# Designing an antibody Fv against an ACT domain-containing protein

The target is an ACT domain-containing protein from Acetoanaerobium, and the sequence used here may be a single domain of it.

Target sequence: MQTNVQVNLISGIDSALRAVTMLRRKGIKFYEISIYSTSLSLIIPIETESIVRAQLSKLSDIEVLVN

Starting antibody Fv: VH: QVQLVQSGAEVKKPGSSVKVSCKASGGTLRNYLVGWVRQAPGQGLEWVGSVNVYFGTTNYARKFQGRVTITADKSSNIAYMELTSLRFEDTAVYYCARPVGSALFEEDRDPDDDMEVWGQGTTVTVSS VL: QSALTQPPSASGSPGQSVTISCTGTYNNIGLSLGVSWYQQHAGKVPKLMIFEVSKRASGVPDRFSGSKSGNTASLTVSGLQAEDEADYYCSSEDIITQEVVFGGGTKLTVL

Folding the sequences together gives this model.
Amino acid sequence: MQTNVQVNLISGIDSALRAVTMLRRKGIKFYEISIYSTSLSLIIPIETESIVRAQLSKLSDIEVLVN
Amino acid sequence: QVQLVQSGAEVKKPGSSVKVSCKASGGTLRNYLVGWVRQAPGQGLEWVGSVNVYFGTTNYARKFQGRVTITADKSSNIAYMELTSLRFEDTAVYYCARPVGSALFEEDRDPDDDMEVWGQGTTVTVSS
Amino acid sequence: QSALTQPPSASGSPGQSVTISCTGTYNNIGLSLGVSWYQQHAGKVPKLMIFEVSKRASGVPDRFSGSKSGNTASLTVSGLQAEDEADYYCSSEDIITQEVVFGGGTKLTVL
């Protein structure tokens, strides 16, 4: 099972790359990564969703969108 | 201080399997990532794969897909790497590591989370 | 061979600066912030020097610095000292495959 996490980017692609890199350092698996000029979309295993949202919420250059 | 202690040297025949262990002391693996890197004699470093200990999810170098299994037992603080169908070119020192900044949860982060910890290495020799 | 290309050797005199290059692809260097540099003295376990392109690991002197431009990462060692003589490896995390790859290593000689 998989789920989608949507993110608004304050500093464009650099914000997306910082977010993705942080999650990869923690060993989070991605099924799909979509990077746009002002947003990032992640497809992840559903069991990782709550941890991913918590980790992303610590980053000051992004905004994690609610479901 | 977190230390990673690996199992002892192994001598194996071609076609057999080896399972190397990596035990943490002075800290935990349960909410961390454990990576495995090898180095053949006189050669460079080569990434084998990793396991997220909390989720049990793995990530393997394409070269080792189908021959490697990386697991972890978070209750015993031990990670394992098993390599099958051994060849002469698999002769190497195998290292485990807990990478810097890999803690999943802030409340479970130990004091040494800000440093990368490596095991002492396990020599695996494949010889007929 | 190695997914990342490093020169096989580099040299400099004490007090000089040396830069070691690490060239990869758009996916494994250009887009990746997961670039690291390792120092390995003969017979020793590798030591992390730089991670996330330019961050120094704990205890690493500030004469070690990392940077990236395009698909090439660089390690600069300034104020060379005899103890800097070692093998140096770059690594990166490919943003698409989520694999870690290493360079072939550079033997740094201090003349």

The site is largely helical. It combines basic target residues (Arg24, Arg25, Lys26 and Lys58) with hydrophobic ones (Leu17, Val20, Phe30 and Ile51). At the start, the binder's heavy variable domain (VH) lies over Lys26 and Ile51, and its light variable domain (VL) covers Leu17, Val20 and Arg24.

Every structure and outcome below comes from computation rather than measurement. Residues are numbered sequentially along each chain, without an antibody numbering scheme. Each variant is made from, and compared with, the working design, meaning the best so far.

## Variant 1

What happens on changing VH asparagine 52 to leucine, VL leucine 31 to isoleucine and VL glutamate 93 to tryptophan?

Result: The variant ranks far better and becomes the working design. VL Glu93's salt bridge to target Arg24 gives way to tryptophan packing against Val20, Arg24 and Phe30. VH Leu52 loses asparagine's hydrogen bond to the target's Lys26 backbone, while VL Ile31 stays against target Leu17. A broad ring covering nonpolar surface may explain the gain, though the changes are not tested separately.

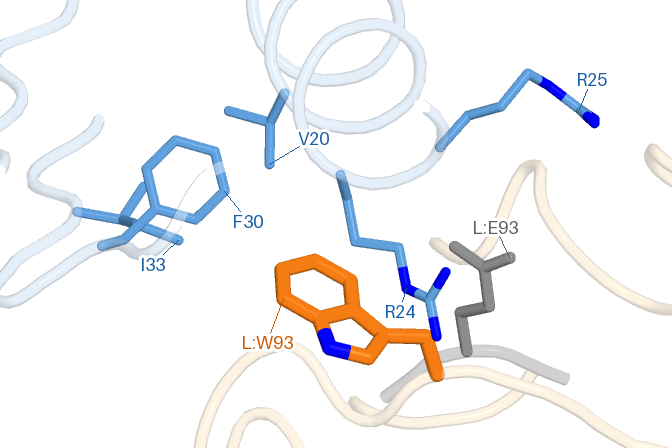
VL glutamate 93 (gray) to tryptophan (orange), with target Val20, Arg24, Arg25, Phe30 and Ile33 in blue. The close-ups each come from a single predicted structure, whose polar contacts are dashed; the description keeps to bonds found in a majority of the models.

## Variant 2

How does the design fare with VH leucine 52 to tyrosine, VH valine 100 to aspartate and VL glutamate 52 to tryptophan?

Result: It ranks far worse. In a different pose, VH Tyr52 hydrogen-bonds to target Gln55, and VL Trp52 rests on target Arg18 and Leu59. Target Arg25 loses both its salt bridge to VL Glu52 and its hydrogen bond to the VH Val100 backbone, which probably outweighs the new contacts.

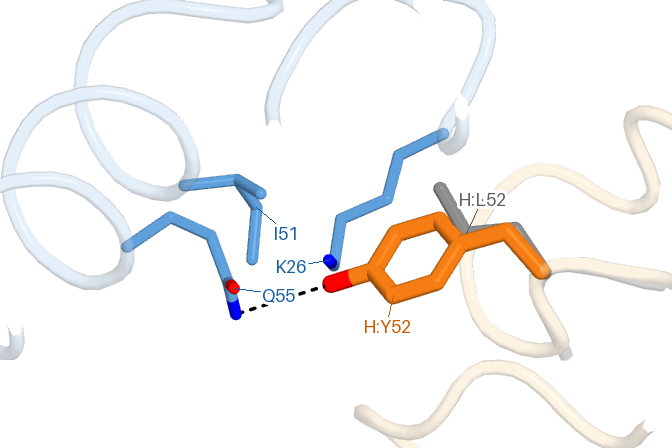
VH leucine 52 to tyrosine near target Lys26, Ile51 and Gln55, with the old binder overlaid on the new pose.

## Variant 3

What about VH phenylalanine 105 to asparagine with VL glutamine 98 to glutamate?

Result: This pair ranks far worse. VH Asn105 only grazes target Ile51, where phenylalanine packs. VL Glu98 forms a salt bridge to target Arg24 but gives up glutamine's packing and hydrogen bond with Phe30, and the pose shifts. The charge pair seems a poor exchange for those contacts.

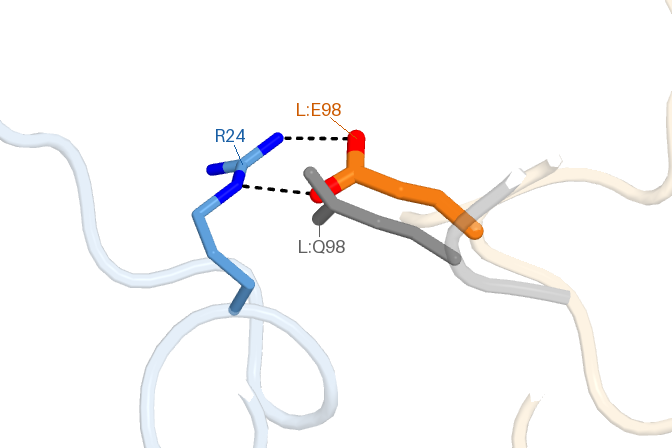
VL glutamine 98 to glutamate beside target Arg24, with the old binder overlaid on the new pose.

## Variant 4

What follows from VH leucine 52 to phenylalanine and VH serine 102 to glutamine?

Result: The ranking is far worse. VH Leu52 lightly brushes target Lys26, Gly27 and Ile28, whereas phenylalanine presses against Lys26 in a different pose. VH position 102 makes only marginal contact either way. The ring may be too bulky for the earlier arrangement.

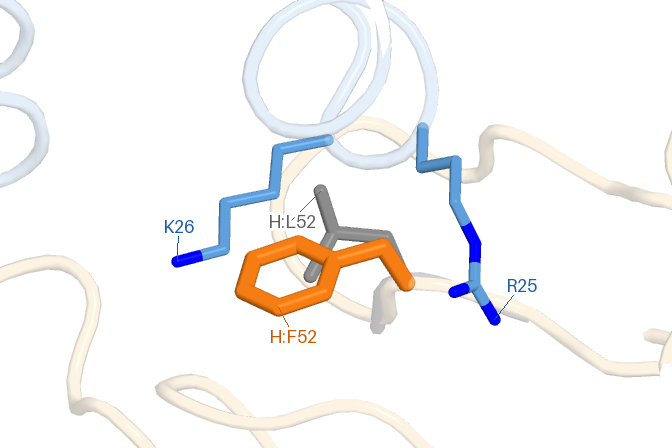
VH leucine 52 to phenylalanine near target Arg25 and Lys26, with the old binder overlaid on the new pose.

## Variant 5

How do three VH changes fare: phenylalanine 55 to leucine, threonine 58 to arginine and serine 102 to proline?

Result: Together they rank far worse. VH Leu55 keeps target Ile51 but loses Glu47 and Thr48, and VH Thr58's backbone hydrogen bond to target Lys29 disappears. Both losses may matter, and proline could also constrain the CDR-H3 loop.

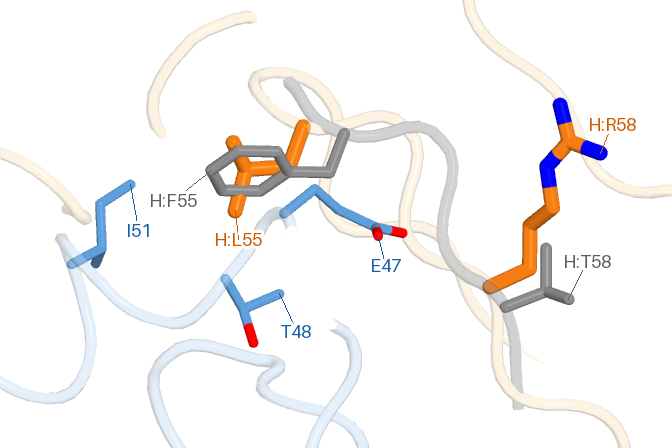
VH phenylalanine 55 to leucine and threonine 58 to arginine, with target Glu47, Thr48 and Ile51.

## Variant 6

What comes of VH asparagine 59 to lysine, VL leucine 33 to asparagine and VL phenylalanine 51 to isoleucine?

Result: The variant ranks far worse, and its pose cannot be reliably predicted. In the working design, VL Leu33 lies against target Leu17, Arg18 and Thr21, while the other two residues hardly reach the target. Making that leucine polar is one plausible cause, and adding lysine near a basic surface is another.

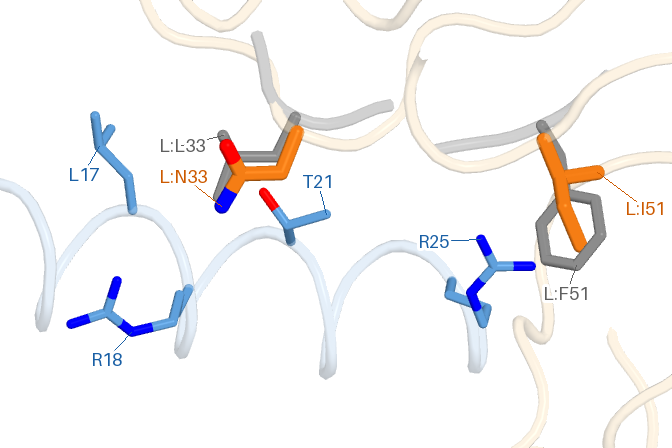
VL leucine 33 to asparagine and phenylalanine 51 to isoleucine, overlaid on the earlier pose beside target Leu17, Arg18, Thr21 and Arg25.

## Variant 7

What is the effect of VH serine 102 to asparagine, VH leucine 104 to isoleucine and VL glutamate 52 to isoleucine?

Result: These changes rank far worse and leave the pose uncertain. Isoleucine cannot replace VL Glu52's salt bridge to target Arg25. At VH position 104, its branching near the backbone might also disturb the contacts leucine makes with target Ile51 and Gln55.

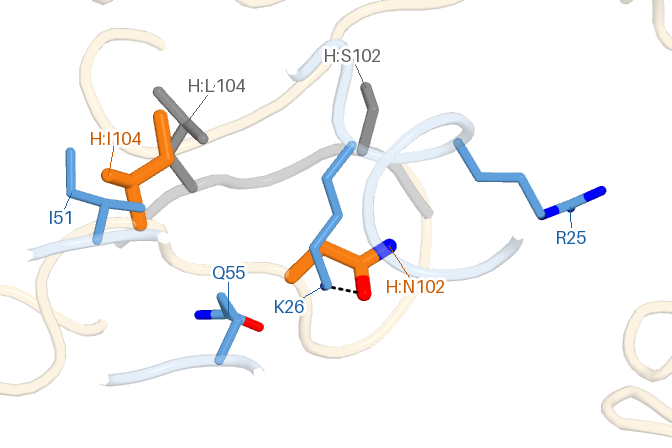
VH leucine 104 to isoleucine and serine 102 to asparagine, with target Arg25, Lys26, Ile51 and Gln55.

## Variant 8

What if VH takes leucine 52 to threonine, leucine 104 to tyrosine and phenylalanine 105 to leucine?

Result: The combination ranks far worse. VH positions 104 and 105 both still meet target Ile51, and the tyrosine adds a hydrogen bond to the target's Lys26 backbone. VH Thr52 settles against target Gly27 as VH Leu33 leaves it. These contacts do not explain so large a drop.

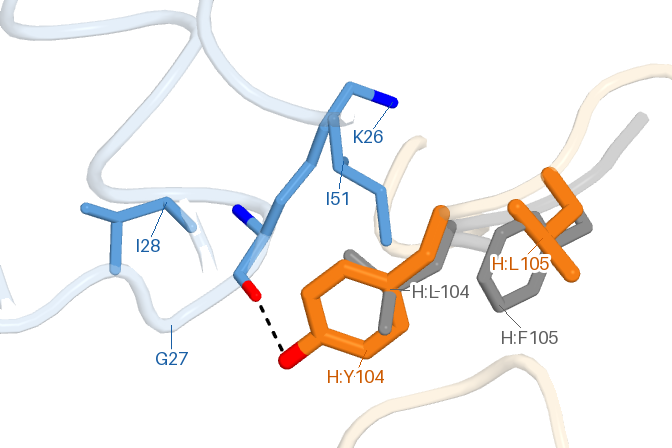
VH leucine 104 to tyrosine and phenylalanine 105 to leucine, with target Lys26, Gly27, Ile28 and Ile51.

## Variant 9

Where do VH valine 100 to alanine and VH methionine 115 to glutamate leave the design?

Result: It ranks better, and both changes carry forward. VH Ala100 loses valine's backbone hydrogen bond to target Arg25, and VH position 115 has no lasting target contact before or after. The contacts offer no explanation, although added negative charge might suit this basic site.

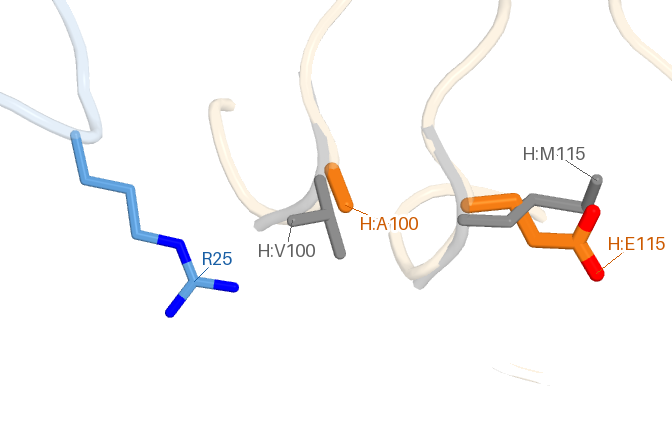
VH valine 100 to alanine and methionine 115 to glutamate, with target Arg25.

## Variant 10

How about leucine 52 to glycine, serine 102 to lysine and leucine 104 to glycine, all in VH?

Result: This set ranks worse. VH Leu52, which by now packs against target Ile28, loses that contact as glycine, and VH position 104 loses its backbone hydrogen bond to target Gln55. VL Trp93 also parts from target Phe30. A new backbone hydrogen bond from VH Lys102 to target Lys26 apparently does not compensate.

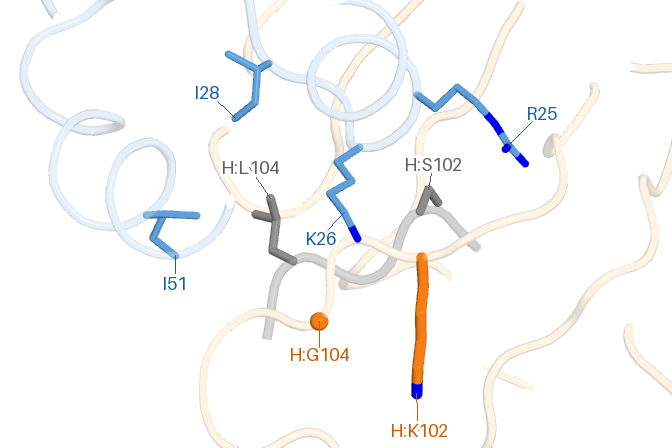
VH leucine 104 to glycine and serine 102 to lysine, with target Arg25, Lys26, Ile28 and Ile51.

## Variant 11

What happens with VH leucine 104 to valine, VL phenylalanine 51 to arginine and VL glutamine 98 to tyrosine?

Result: The design ranks far worse, and no dependable pose emerges. The changes put at risk VL Gln98's hold on target Phe30 and VH Leu104's backbone bond to target Gln55. The new arginine might also repel nearby target Arg25.

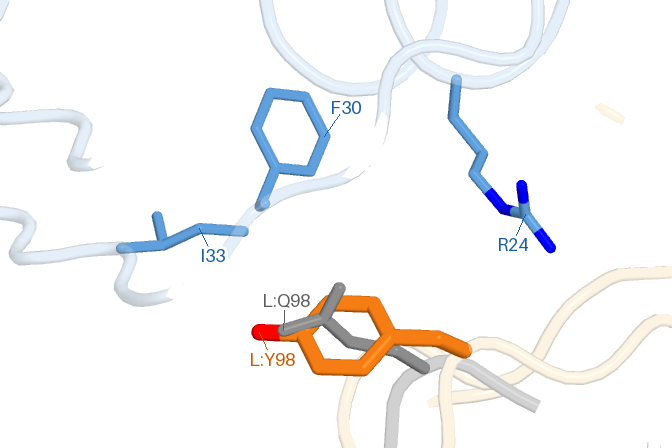
VL glutamine 98 to tyrosine, with target Arg24, Phe30 and Ile33.

## Variant 12

How do VH leucine 52 to phenylalanine, VH alanine 100 to serine and VL valine 100 to leucine compare?

Result: They rank far worse than the working design. VH Phe52 keeps the packing against target Ile28, VH Ser100 regains a backbone hydrogen bond to target Arg25, and VL position 100 loses only a faint contact with target Arg24. The contacts leave the decline unexplained.

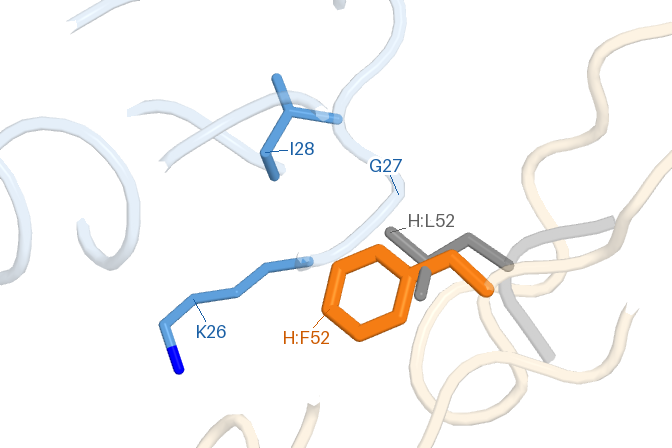
VH leucine 52 to phenylalanine, with target Lys26, Gly27 and Ile28.

## Variant 13

What results from VH alanine 103 to tryptophan, VL glutamate 52 to tyrosine and VL tryptophan 93 to tyrosine?

Result: The variant ranks worse. Both VL tyrosines lean on target Arg25, but its salt bridge is gone, as is VL Trp93's coverage of target Val20, Arg24 and Phe30. VH Trp103 keeps the backbone bond to target Lys26 and adds packing against Lys58, seemingly too little to offset those losses.

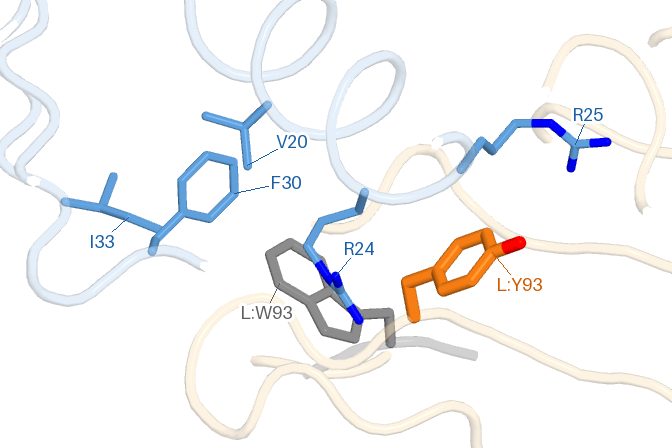
VL tryptophan 93 to tyrosine, with target Val20, Arg24, Arg25, Phe30 and Ile33.

## Variant 14

What about the VH changes leucine 33 to asparagine, proline 99 to lysine and glutamate 106 to aspartate?

Result: This variant ranks better and becomes the working design. VH Asn33 keeps leucine's contact with target Gly27, adds Lys26 and hydrogen-bonds to the Arg25 backbone. The salt bridge from VH position 106 moves from target Lys26 to Lys58, while VH Lys99 only skims target Arg25. Elsewhere, VH Leu104 regains target Ile51 and VL Trp93 reaches target Ile33. Better polar pairing may seat the whole interface more closely.

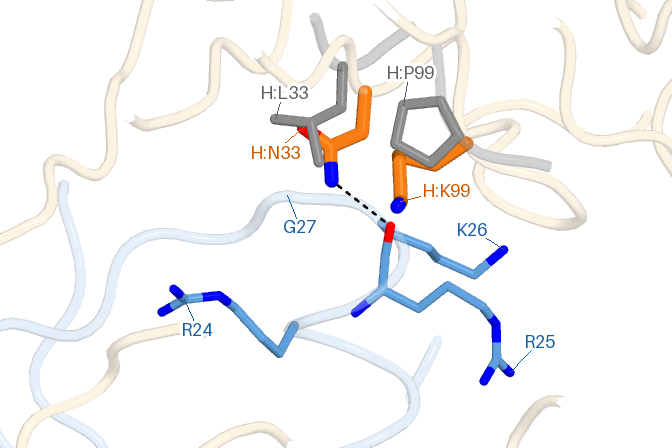
VH leucine 33 to asparagine and proline 99 to lysine, with target Arg24, Arg25, Lys26 and Gly27.

## Variant 15

How does the design respond to VH phenylalanine 55 to leucine and VH asparagine 59 to aspartate?

Result: It ranks worse. VH Asp59 turns a packing contact with target Arg24 into a salt bridge, but VH Leu55 falls short of target Glu47, and VH Phe105 loses target Ile51. As in variant 5, leucine appears to cover this patch less well than phenylalanine.

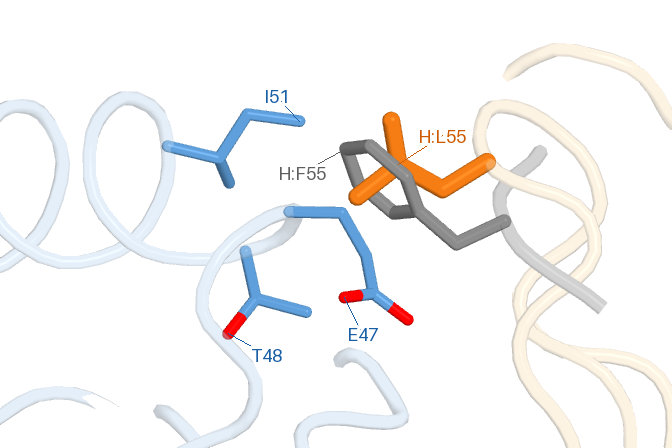
VH phenylalanine 55 to leucine, with target Glu47, Thr48 and Ile51.

## Which design ranks best overall?

Variant 14 does, carrying the changes from variants 1, 9 and 14. It ranks far better than the start, and its interface is predicted with confidence.

Final sequence: VH: QVQLVQSGAEVKKPGSSVKVSCKASGGTLRNYNVGWVRQAPGQGLEWVGSVLVYFGTTNYARKFQGRVTITADKSSNIAYMELTSLRFEDTAVYYCARKAGSALFDEDRDPDDDEEVWGQGTTVTVSS VL: QSALTQPPSASGSPGQSVTISCTGTYNNIGISLGVSWYQQHAGKVPKLMIFEVSKRASGVPDRFSGSKSGNTASLTVSGLQAEDEADYYCSSWDIITQEVVFGGGTKLTVL

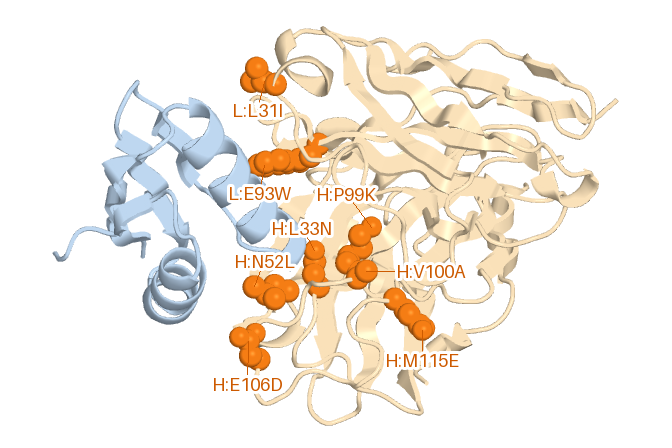
The final complex, with the target pale blue, the binder pale orange and side chains that differ from the start as orange spheres.

## What does this target want from a binder?

Every variant combines changes, so preferences at single positions are inferences.

The predictions favor broad nonpolar coverage. VL Trp93 spans target Val20, Arg24, Phe30 and Ile33, and aliphatic VL Ile31 and Leu33 cover target Leu17. VH Phe55, Leu104 and Phe105 gather around target Ile51, while medium-sized VH Leu52 fits against target Gly27 and Ile28.

They also favor well-placed polar groups. Acidic VL Glu52 and VH Asp106 pair with target Arg25 and Lys58, respectively. The amides of VH Asn33 and VL Gln98 hydrogen-bond to the target backbone at Arg25 and Phe30, and the VH backbone at positions 58, 103 and 104 bonds to target Lys29, Lys26 and Gln55.

The predictions weigh against aromatic or small residues at VH 52, removing the acid at VL 52, replacing VH Leu104 or VL Gln98, and shrinking VH Phe55, VH Phe105 or VL Trp93. A new salt bridge to target Arg24 does not appear to be worth giving up established packing.